# Fitting a minibinder to a Deinococcus 2'-5' RNA ligase family protein

A tyrosine sits amid leucine and methionine on a helix of the target, a 2'-5' RNA ligase family protein from Deinococcus. It offers a binder both a ring to pack against and a hydroxyl for hydrogen bonding.

Target sequence: MPASDPSPLSLPAGPSCPNPADSGVTDGSYSLVAWPPPRLDGWLRRLQEQLGVSGFGVPHINLRAPFRTELSRRELIERFRDVLDGASSFEVTVKGFKRYKSVIFLECETSARMLYLHLMALSVGPSTRSPYDGESYAPHLTLALGVLPWAEEDLWERVEAMELPLTRFQVSALSLTIEEKGEFVELHTYPLTDPEAPDAGEISSPTEPAG

Starting minibinder, 94 residues: RSRREAFRRLHRVIDESDDETLLFAIVYRLLILLRDAFYGEDYDEAGFRALLSEFRDLARRNGADDETVDRWEDAFREFFHSFFLDDFPPPPRR

Computed backbone of the complex, before any changes:
């Protein structure tokens, strides 16, 4: 693990991580996200209420952080469909709480499958990009944004060693969302294929070149 | 010529691997190639062959047999031919 550049305290604060600057985009900023399962979602929201903190919108994992595009919504939806069609469901492993600057978040393992889907999502364009896309991708669920310096240590002590309600879950769909006027709206949902399902698991021997 | 079919073939390659280290190697190489294409730079053949050579060496070190490596390399080539033959819009250059 390279300690010189990506220290735990130097996690990307760019578009792949919700931050106050990104929450101010009002001109139709899109994201591709995975939703946590109901038990983790409810637990996070309840914890946020108890601690008096909030993230951006509702709990989610960005597969692709906020971006803008000149594509129409219809074209954008179709291009994500083409890229995600036939992609398999995947497991998320939650590692625990971490802090970075004024943000507290649940860190997820960056599995090869998550990085792959992040890369596929990045292929949809033309669109804006973050310098933290790609190699700097670090999936997470934000617990708290804008934690004030004098409150940070006490808040951290309360969450650092908490037992999570679950540490692994399956993602079977990804959602394209848009942020408009402070509202976080789901535009489309892409189902993922269960790799153990009969219709997903059969691969014909590909001795026939495409095209 | 079918982008959707090229993506589906790549998804199958990813689905076939149980070896997390090999998957990371494959995905990391894809990320490098797509990053270069996303910035509108012409991707030279020597660089592409160097990445494929690294992929083959890494796959063998992680225990993939020659038939599997060849199949994955074919899917990899097909994906990038589809990508570089203008099957996707180029990334913005603004």
């Amino acid at each position: 693990m390279p300690a010189s550049d990506p220290s735990p305290l130097s996690l990307p604060a760019g578009p792949s991580c919700p931050n106050p600057a990104d929450s101010g985009v009002t001109d139709g900023s899109y994201s591709l996200v995975a939703w946590p399962p109901p038990r983790l979602d409810g637990w996070l929201r309840r914890l946020q209420e108890q601690l008096g903190v909030s993230g951006f919108g509702v709990p989610h994992i960005n597969l692709r952080a906020p971006f803008r595009t000149e594509l129409s919504r219809r074209e954008l939806i179709e291009r994500f469909r083409d890229v995600l069609d036939g992609a398999s469901s995947f497991e998320v492993t939650v590692k625990g709480f971490k802090r970075y600057k004024s943000v507290i978040f649940l860190e997820c393992e960056t599995s090869a499958r998550m990085l792959y889907l992040h890369l596929m999502a990045l292929s949809v364009g033309p669109s804006t990009r973050s310098p933290y896309d790609g190699e700097s991708y670090a999936p997470h669920l934000t617990l708290a944004l804008g934690v004030l310096p004098w409150a940070e240590e006490d808040l951290w002590e309360r969450v650092e060693a908490m037992e999570l309600p679950l540490t692994r879950f399956q993602v079977s769909a990804l959602s394209l969302t848009i942020e408009e006027k402070g509202e976080f709206v789901e535009l489309h949902t892409y189902p993922l294929t269960d790799p153990e399902a009969p219709d997903a698991g059969e691969i014909s021997s590909p001795t026939e070149p495409a095209g | 010529r079918s982008r959707r079919e090229a993506f589906r073939r790549l998804h199958r390659v990813i689905d076939e691997s149980d070896d997390e280290t090999l998957l990371f190697a494959i995905v990391y190489r894809l990320l490098i190639l797509l990053r270069d294409a996303f910035y509108g730079e012409d991707y030279d053949e020597a660089g592409f062959r160097a990445l494929l050579s690294e992929f083959r060496d890494l796959a063998r070190r992680n225990g993939a047999d020659d038939e599997t490596v060849d199949r994955w390399e074919d899917a990899f080539r097909e994906f990038f031919h589809s990508f570089f033959l203008d099957d996707f819009p180029p990334p913005p250059r603004r």

All structures and outcomes here express a computational view of the interface, and none is a laboratory measurement.

The tyrosine, target Y116, meets binder helices 1 and 2, with target D85, R113 and E135 supplying charge around it. Each step changes the parent, meaning the best binder so far.

## Step 1: I14M+E20S

The verdict on I14M+E20S is essentially unchanged predicted binding. In helix 1, methionine still rests on target Y116 but loses the backbone hydrogen bond to target R113. In helix 2, serine gives up glutamate's hydrogen bond to the backbone of target A112, and the binder shifts. Neither bond seems indispensable, but the parent stays.

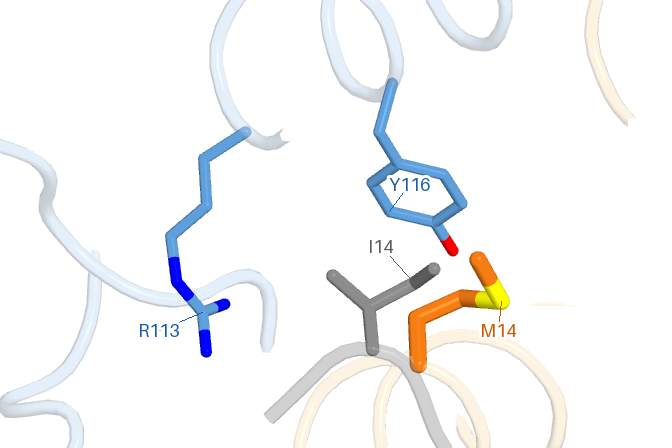
I14M, with the old side chain in gray, the new in orange, and target R113 and Y116 in blue. Only one of the repeated predictions is pictured each time, with dashes for its possible hydrogen bonds; a bond that most other predictions lack is treated as absent in the text.

## Step 2: D15P+L31K

Judged against the parent, D15P+L31K confers greatly diminished predicted binding. Binder D15 had bonded to target S88 and R113, while binder L31 lay against target L119, G134 and E135. The variant cannot be placed reliably. Proline may disrupt helix 1, and lysine may bring charge into a greasy patch.

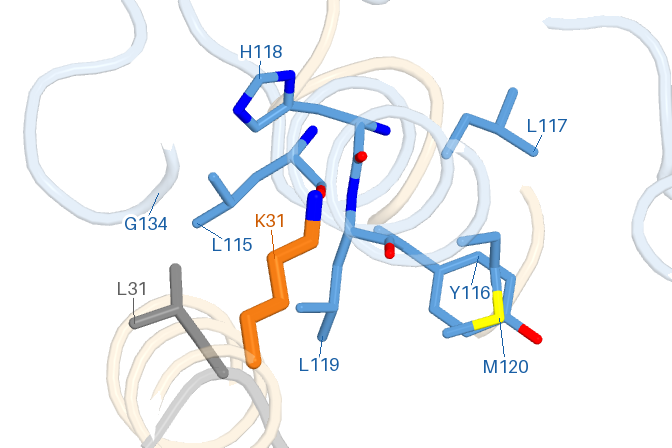
L31K, overlaid on the parent's pose, near target L115, Y116, L119 and G134.

## Step 3: R12I+E78P

The computed binding call for R12I+E78P is a loss. Binder R12 only grazed target E202, and binder E78 had no lasting partner, so those contacts explain little. The variant's placement is uncertain, perhaps because proline destabilizes helix 4.

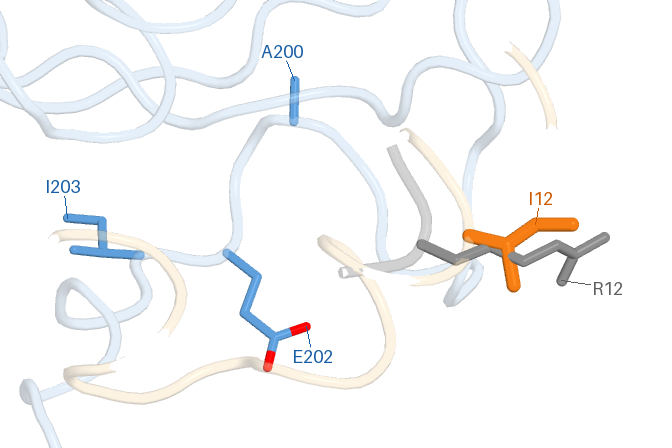
R12I with target A200, E202 and I203.

## Step 4: E20R+L23F

In the modelled complex, E20R+L23F is strongly affinity-reducing. Both original helix 2 residues met target A112, one by a hydrogen bond and one by packing. No dependable arrangement emerges, and the bulkier replacements may crowd this spot.

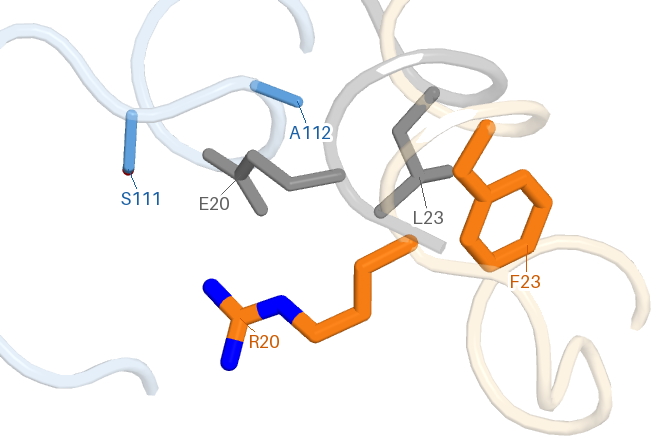
E20R+L23F beside target S111 and A112.

## Step 5: D15Q+S17L

With D15Q+S17L in place, predicted binding rises sharply. Glutamine keeps the hydrogen bond to target S88 but gives up the salt bridge to target R113. Binder loop residue 17, which previously only brushed that arginine, now makes a backbone hydrogen bond with it.

Binder F24, V27 and L31 also gain packing on target T110, L119 and H118, respectively, although some contacts elsewhere lapse. Better seating of helix 2 may explain the gain, which cannot be assigned to either change alone. This variant becomes the parent.

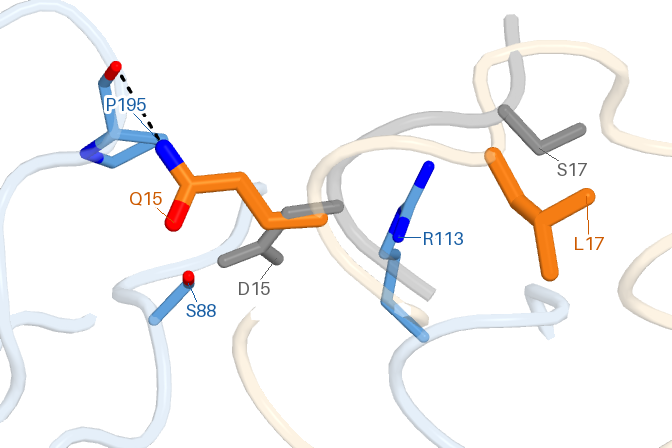
D15Q+S17L with target S88, R113 and P195.

## Step 6: F24N+F83M

The verdict on F24N+F83M is much weaker predicted binding. Binder F24 spread from helix 2 across target T110, S111, A112 and L115, whereas asparagine holds none of them and the binder moves. In helix 4, M83 retains contact with target S123 and adds L122, so the missing ring at 24 seems the likelier cause.

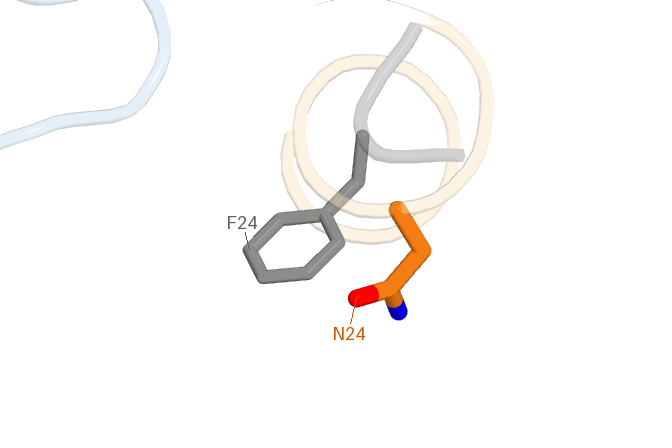
F24N, with the parent overlaid on the new pose and no target residue near enough to draw.

## Step 7: I14N+F38M

Against the parent, I14N+F38M is predicted to bind far less well. Asparagine preserves the contacts with target R113 and Y116, though a polar amide probably suits the tyrosine ring less. In helix 2, F38 covered target L119 and L122, but methionine meets target S123 instead. The binder repositions, and its F24 loses some packing.

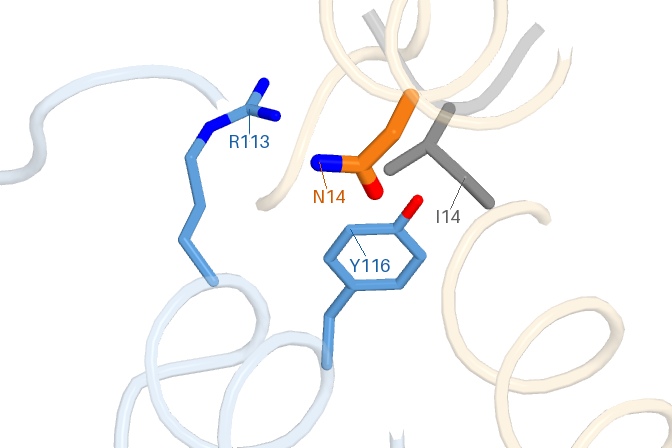
I14N beside target R113 and Y116.

## Step 8: Q15M+F38T

The computed call for Q15M+F38T is a loss. Methionine replaces the hydrogen bond to target S88 with packing on S88 and P195. Threonine hydrogen-bonds to target R129 but leaves target L119 and L122. The new polar contact may not repay the lost nonpolar cover.

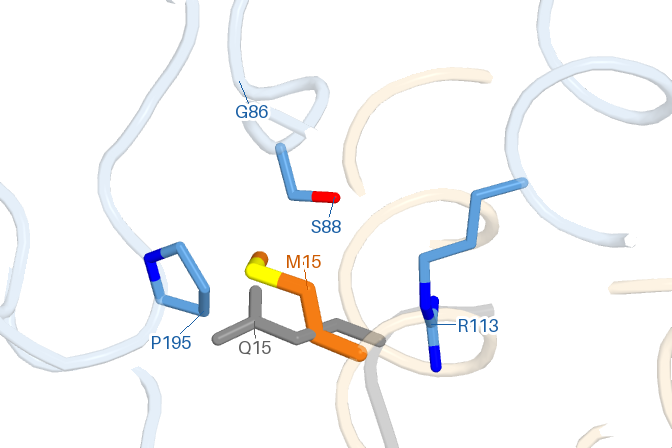
Q15M among target G86, S88, R113 and P195.

## Step 9: F7Y+F24L

F7Y+F24L is expected to reduce affinity. Tyrosine keeps helix 1 against target V83 and M120 and adds a hydrogen bond to target S123. Leucine retains only target A112 from the broad footprint of F24, and the binder shifts. As in step 6, position 24 appears to need its ring, although neither step isolates it.

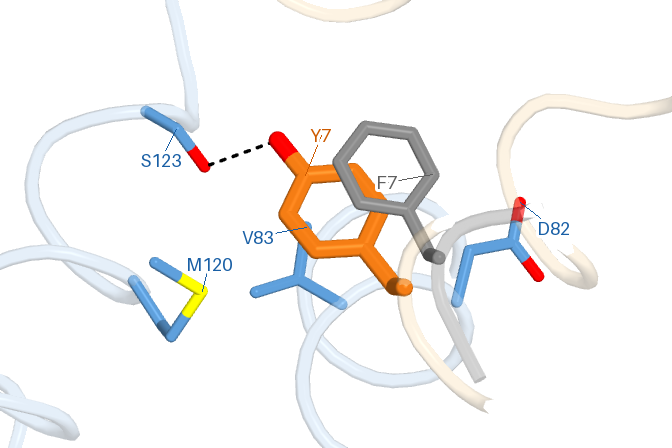
F7Y with target D82, V83, M120 and S123.

## Step 10: I14V+R35N

With I14V+R35N in place, modelled binding rises. The smaller valine maintains the packing on target Y116 and the backbone hydrogen bond to target R113. In helix 2, asparagine surrenders the salt bridge to target E135 and only skims target R129, while binder Y28 gains a hydrogen bond to that glutamate. This exchange may compensate, but the separate effects of the changes are unknown. Both are carried into the new parent.

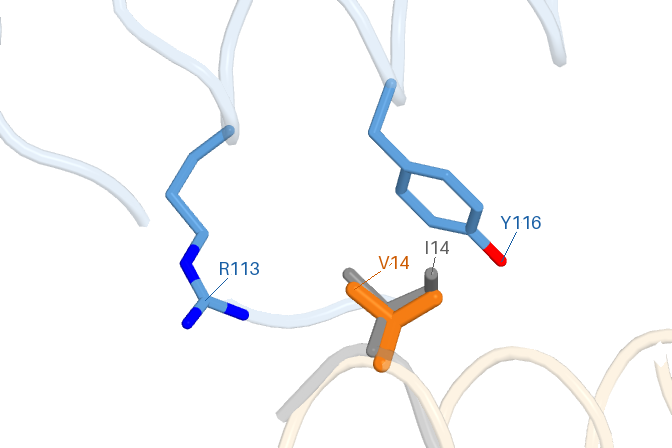
I14V beside target R113 and Y116.

## Step 11: F38V+L85V

The verdict on F38V+L85V is sharply reduced predicted binding. Binder F38 lay across target L119, L122 and S123, whereas valine meets only target R129. Binder D36 also loses its salt bridge to that arginine. Binder loop position 85 has no stable target contact in either form, which points toward position 38.

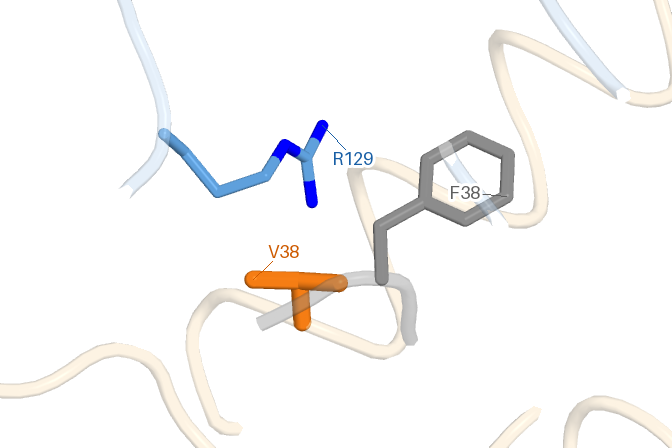
F38V near target R129, with the parent overlaid on the new pose.

## Step 12: F38V+P90I

Judged against the parent, F38V+P90I confers diminished predicted binding. Valine again trades the leucine patch for target R129. In a binder loop, I90 lightly touches target L122 and R129, where proline had no steady contact, and binder L34 gains packing on target L122. These additions may soften the loss.

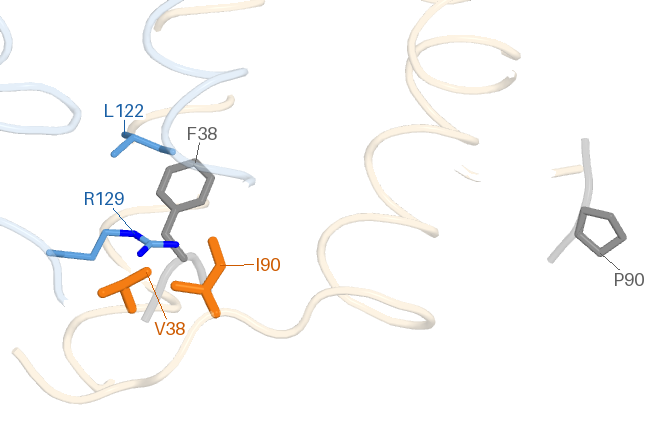
F38V+P90I near target L122 and R129, with the parent overlaid on the new pose.

## Step 13: R9Q+L30I

The computed call for R9Q+L30I is a large loss. Position 9 in helix 1 has no persistent target partner, and position 30 in helix 2 meets target L119 before and after. Those contacts do not explain the result. Binder F38 does lose target L119, so isoleucine's branching near the backbone may disturb neighbouring packing.

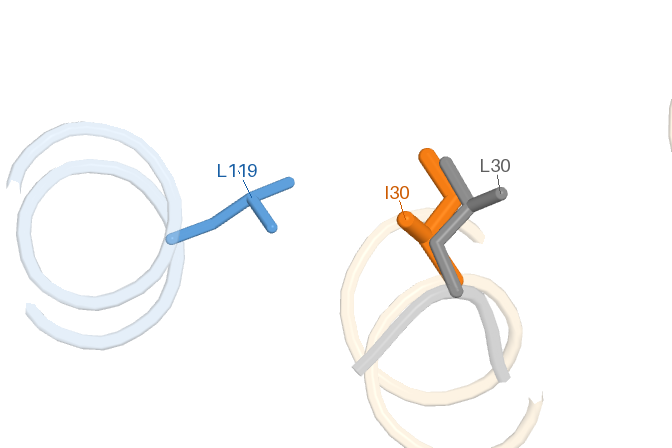
L30I beside target L119.

## Step 14: L30I+G40T

In the modelled complex, L30I+G40T greatly reduces affinity. This time isoleucine loses target L119, and binder F24 sheds much of its packing. Binder loop position 40 stays clear of the target, though replacing glycine could strain the turn. The change shared with step 13 suggests that leucine's shape matters.

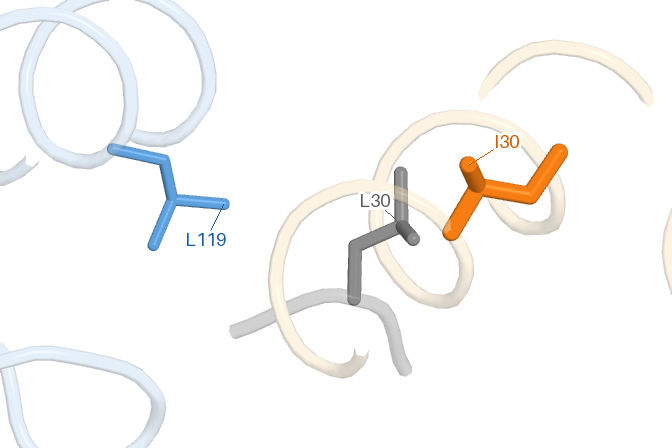
L30I with target L119.

## Step 15: R8N+Q15M

With R8N+Q15M in place, predicted binding falls steeply. In helix 1, R8 formed a salt bridge with target D85, while Q15 in this parent only brushed target S88, R113 and P195. The variant has no trustworthy placement, but a short, neutral asparagine cannot supply that charge pair, a plausible cause.

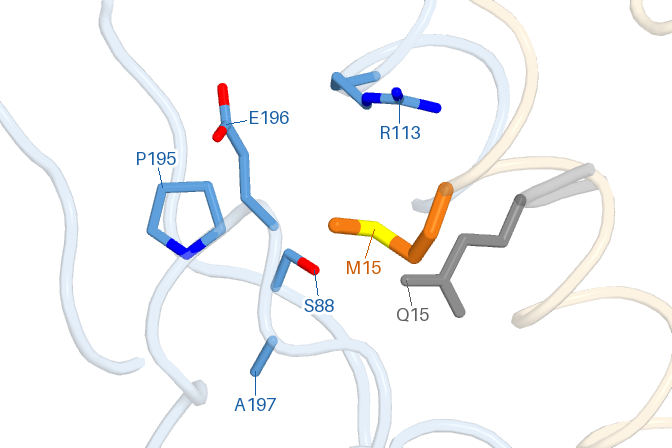
Q15M near target S88, R113 and P195.

## Step 16: F38V+F83V

The verdict on F38V+F83V is greatly reduced predicted binding. Both binder rings rested on target S123, and F38 also covered target L119 and L122. Now V38 scarcely reaches the serine and V83 has no regular partner. The valines seem too short for this end of the interface.

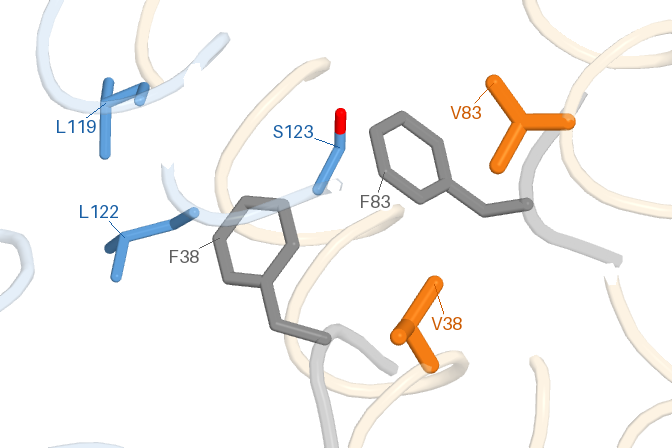
F38V+F83V with target L119, L122 and S123.

## Step 17: F7W+H11M

Against the parent, F7W+H11M is predicted to bind much more weakly. Binder F7 packed against target V83 and M120, while binder H11 hydrogen-bonded to target Y116 and the backbone of target V83. The new arrangement is unresolved. Methionine cannot reproduce histidine's bonds, and tryptophan may be too large.

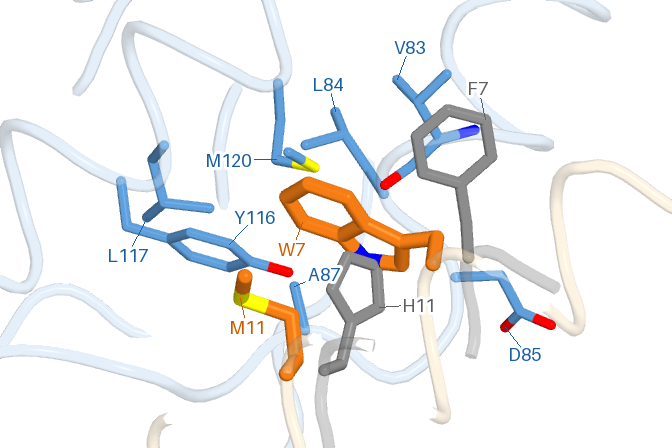
F7W+H11M, overlaid on the parent's pose, near target V83, Y116 and M120.

## What this target wants from a binder

The best design is I14V+D15Q+S17L+R35N, from steps 5 and 10. Its interface is modelled with confidence, and its predicted binding is far better than that of the starting design.

Final sequence: RSRREAFRRLHRVVQELDDETLLFAIVYRLLILLNDAFYGEDYDEAGFRALLSEFRDLARRNGADDETVDRWEDAFREFFHSFFLDDFPPPPRR

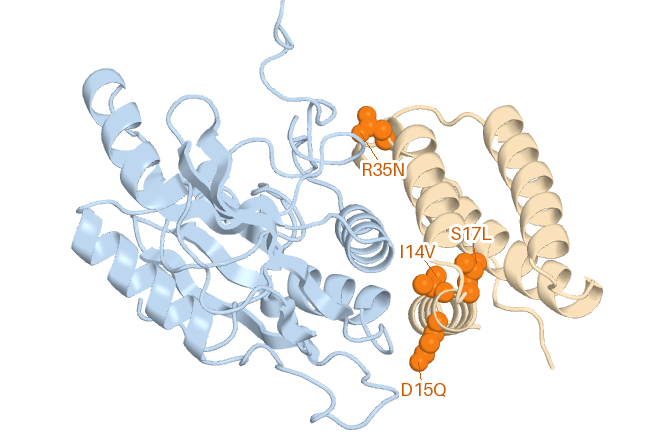
The final complex, with the target in pale blue, the binder in pale orange and the changed side chains as orange spheres.

The predictions favor a nonpolar face on binder helix 2, with V27, L30 and L31 gathered around target L119 and phenylalanines at 24 and 38 covering either end. On helix 1, they favor F7 against target V83 and M120, a hydrogen-bonding H11, and a nonpolar residue such as valine at 14 against target Y116. At the rim, they favor binder R4 and R8 paired with target D85, and binder Q15 together with L17 near target R113. The starting salt bridges from binder positions 15 and 35 appear dispensable.

Because the changes came in pairs, preferences at single positions remain inferences. The most consistent warnings are against replacing the rings at 24 and 38 or putting isoleucine at 30. Proline within a helix, charge at 31, extra bulk at 20 and 23, and methionine at 11 or 15 also accompany weaker predicted binding.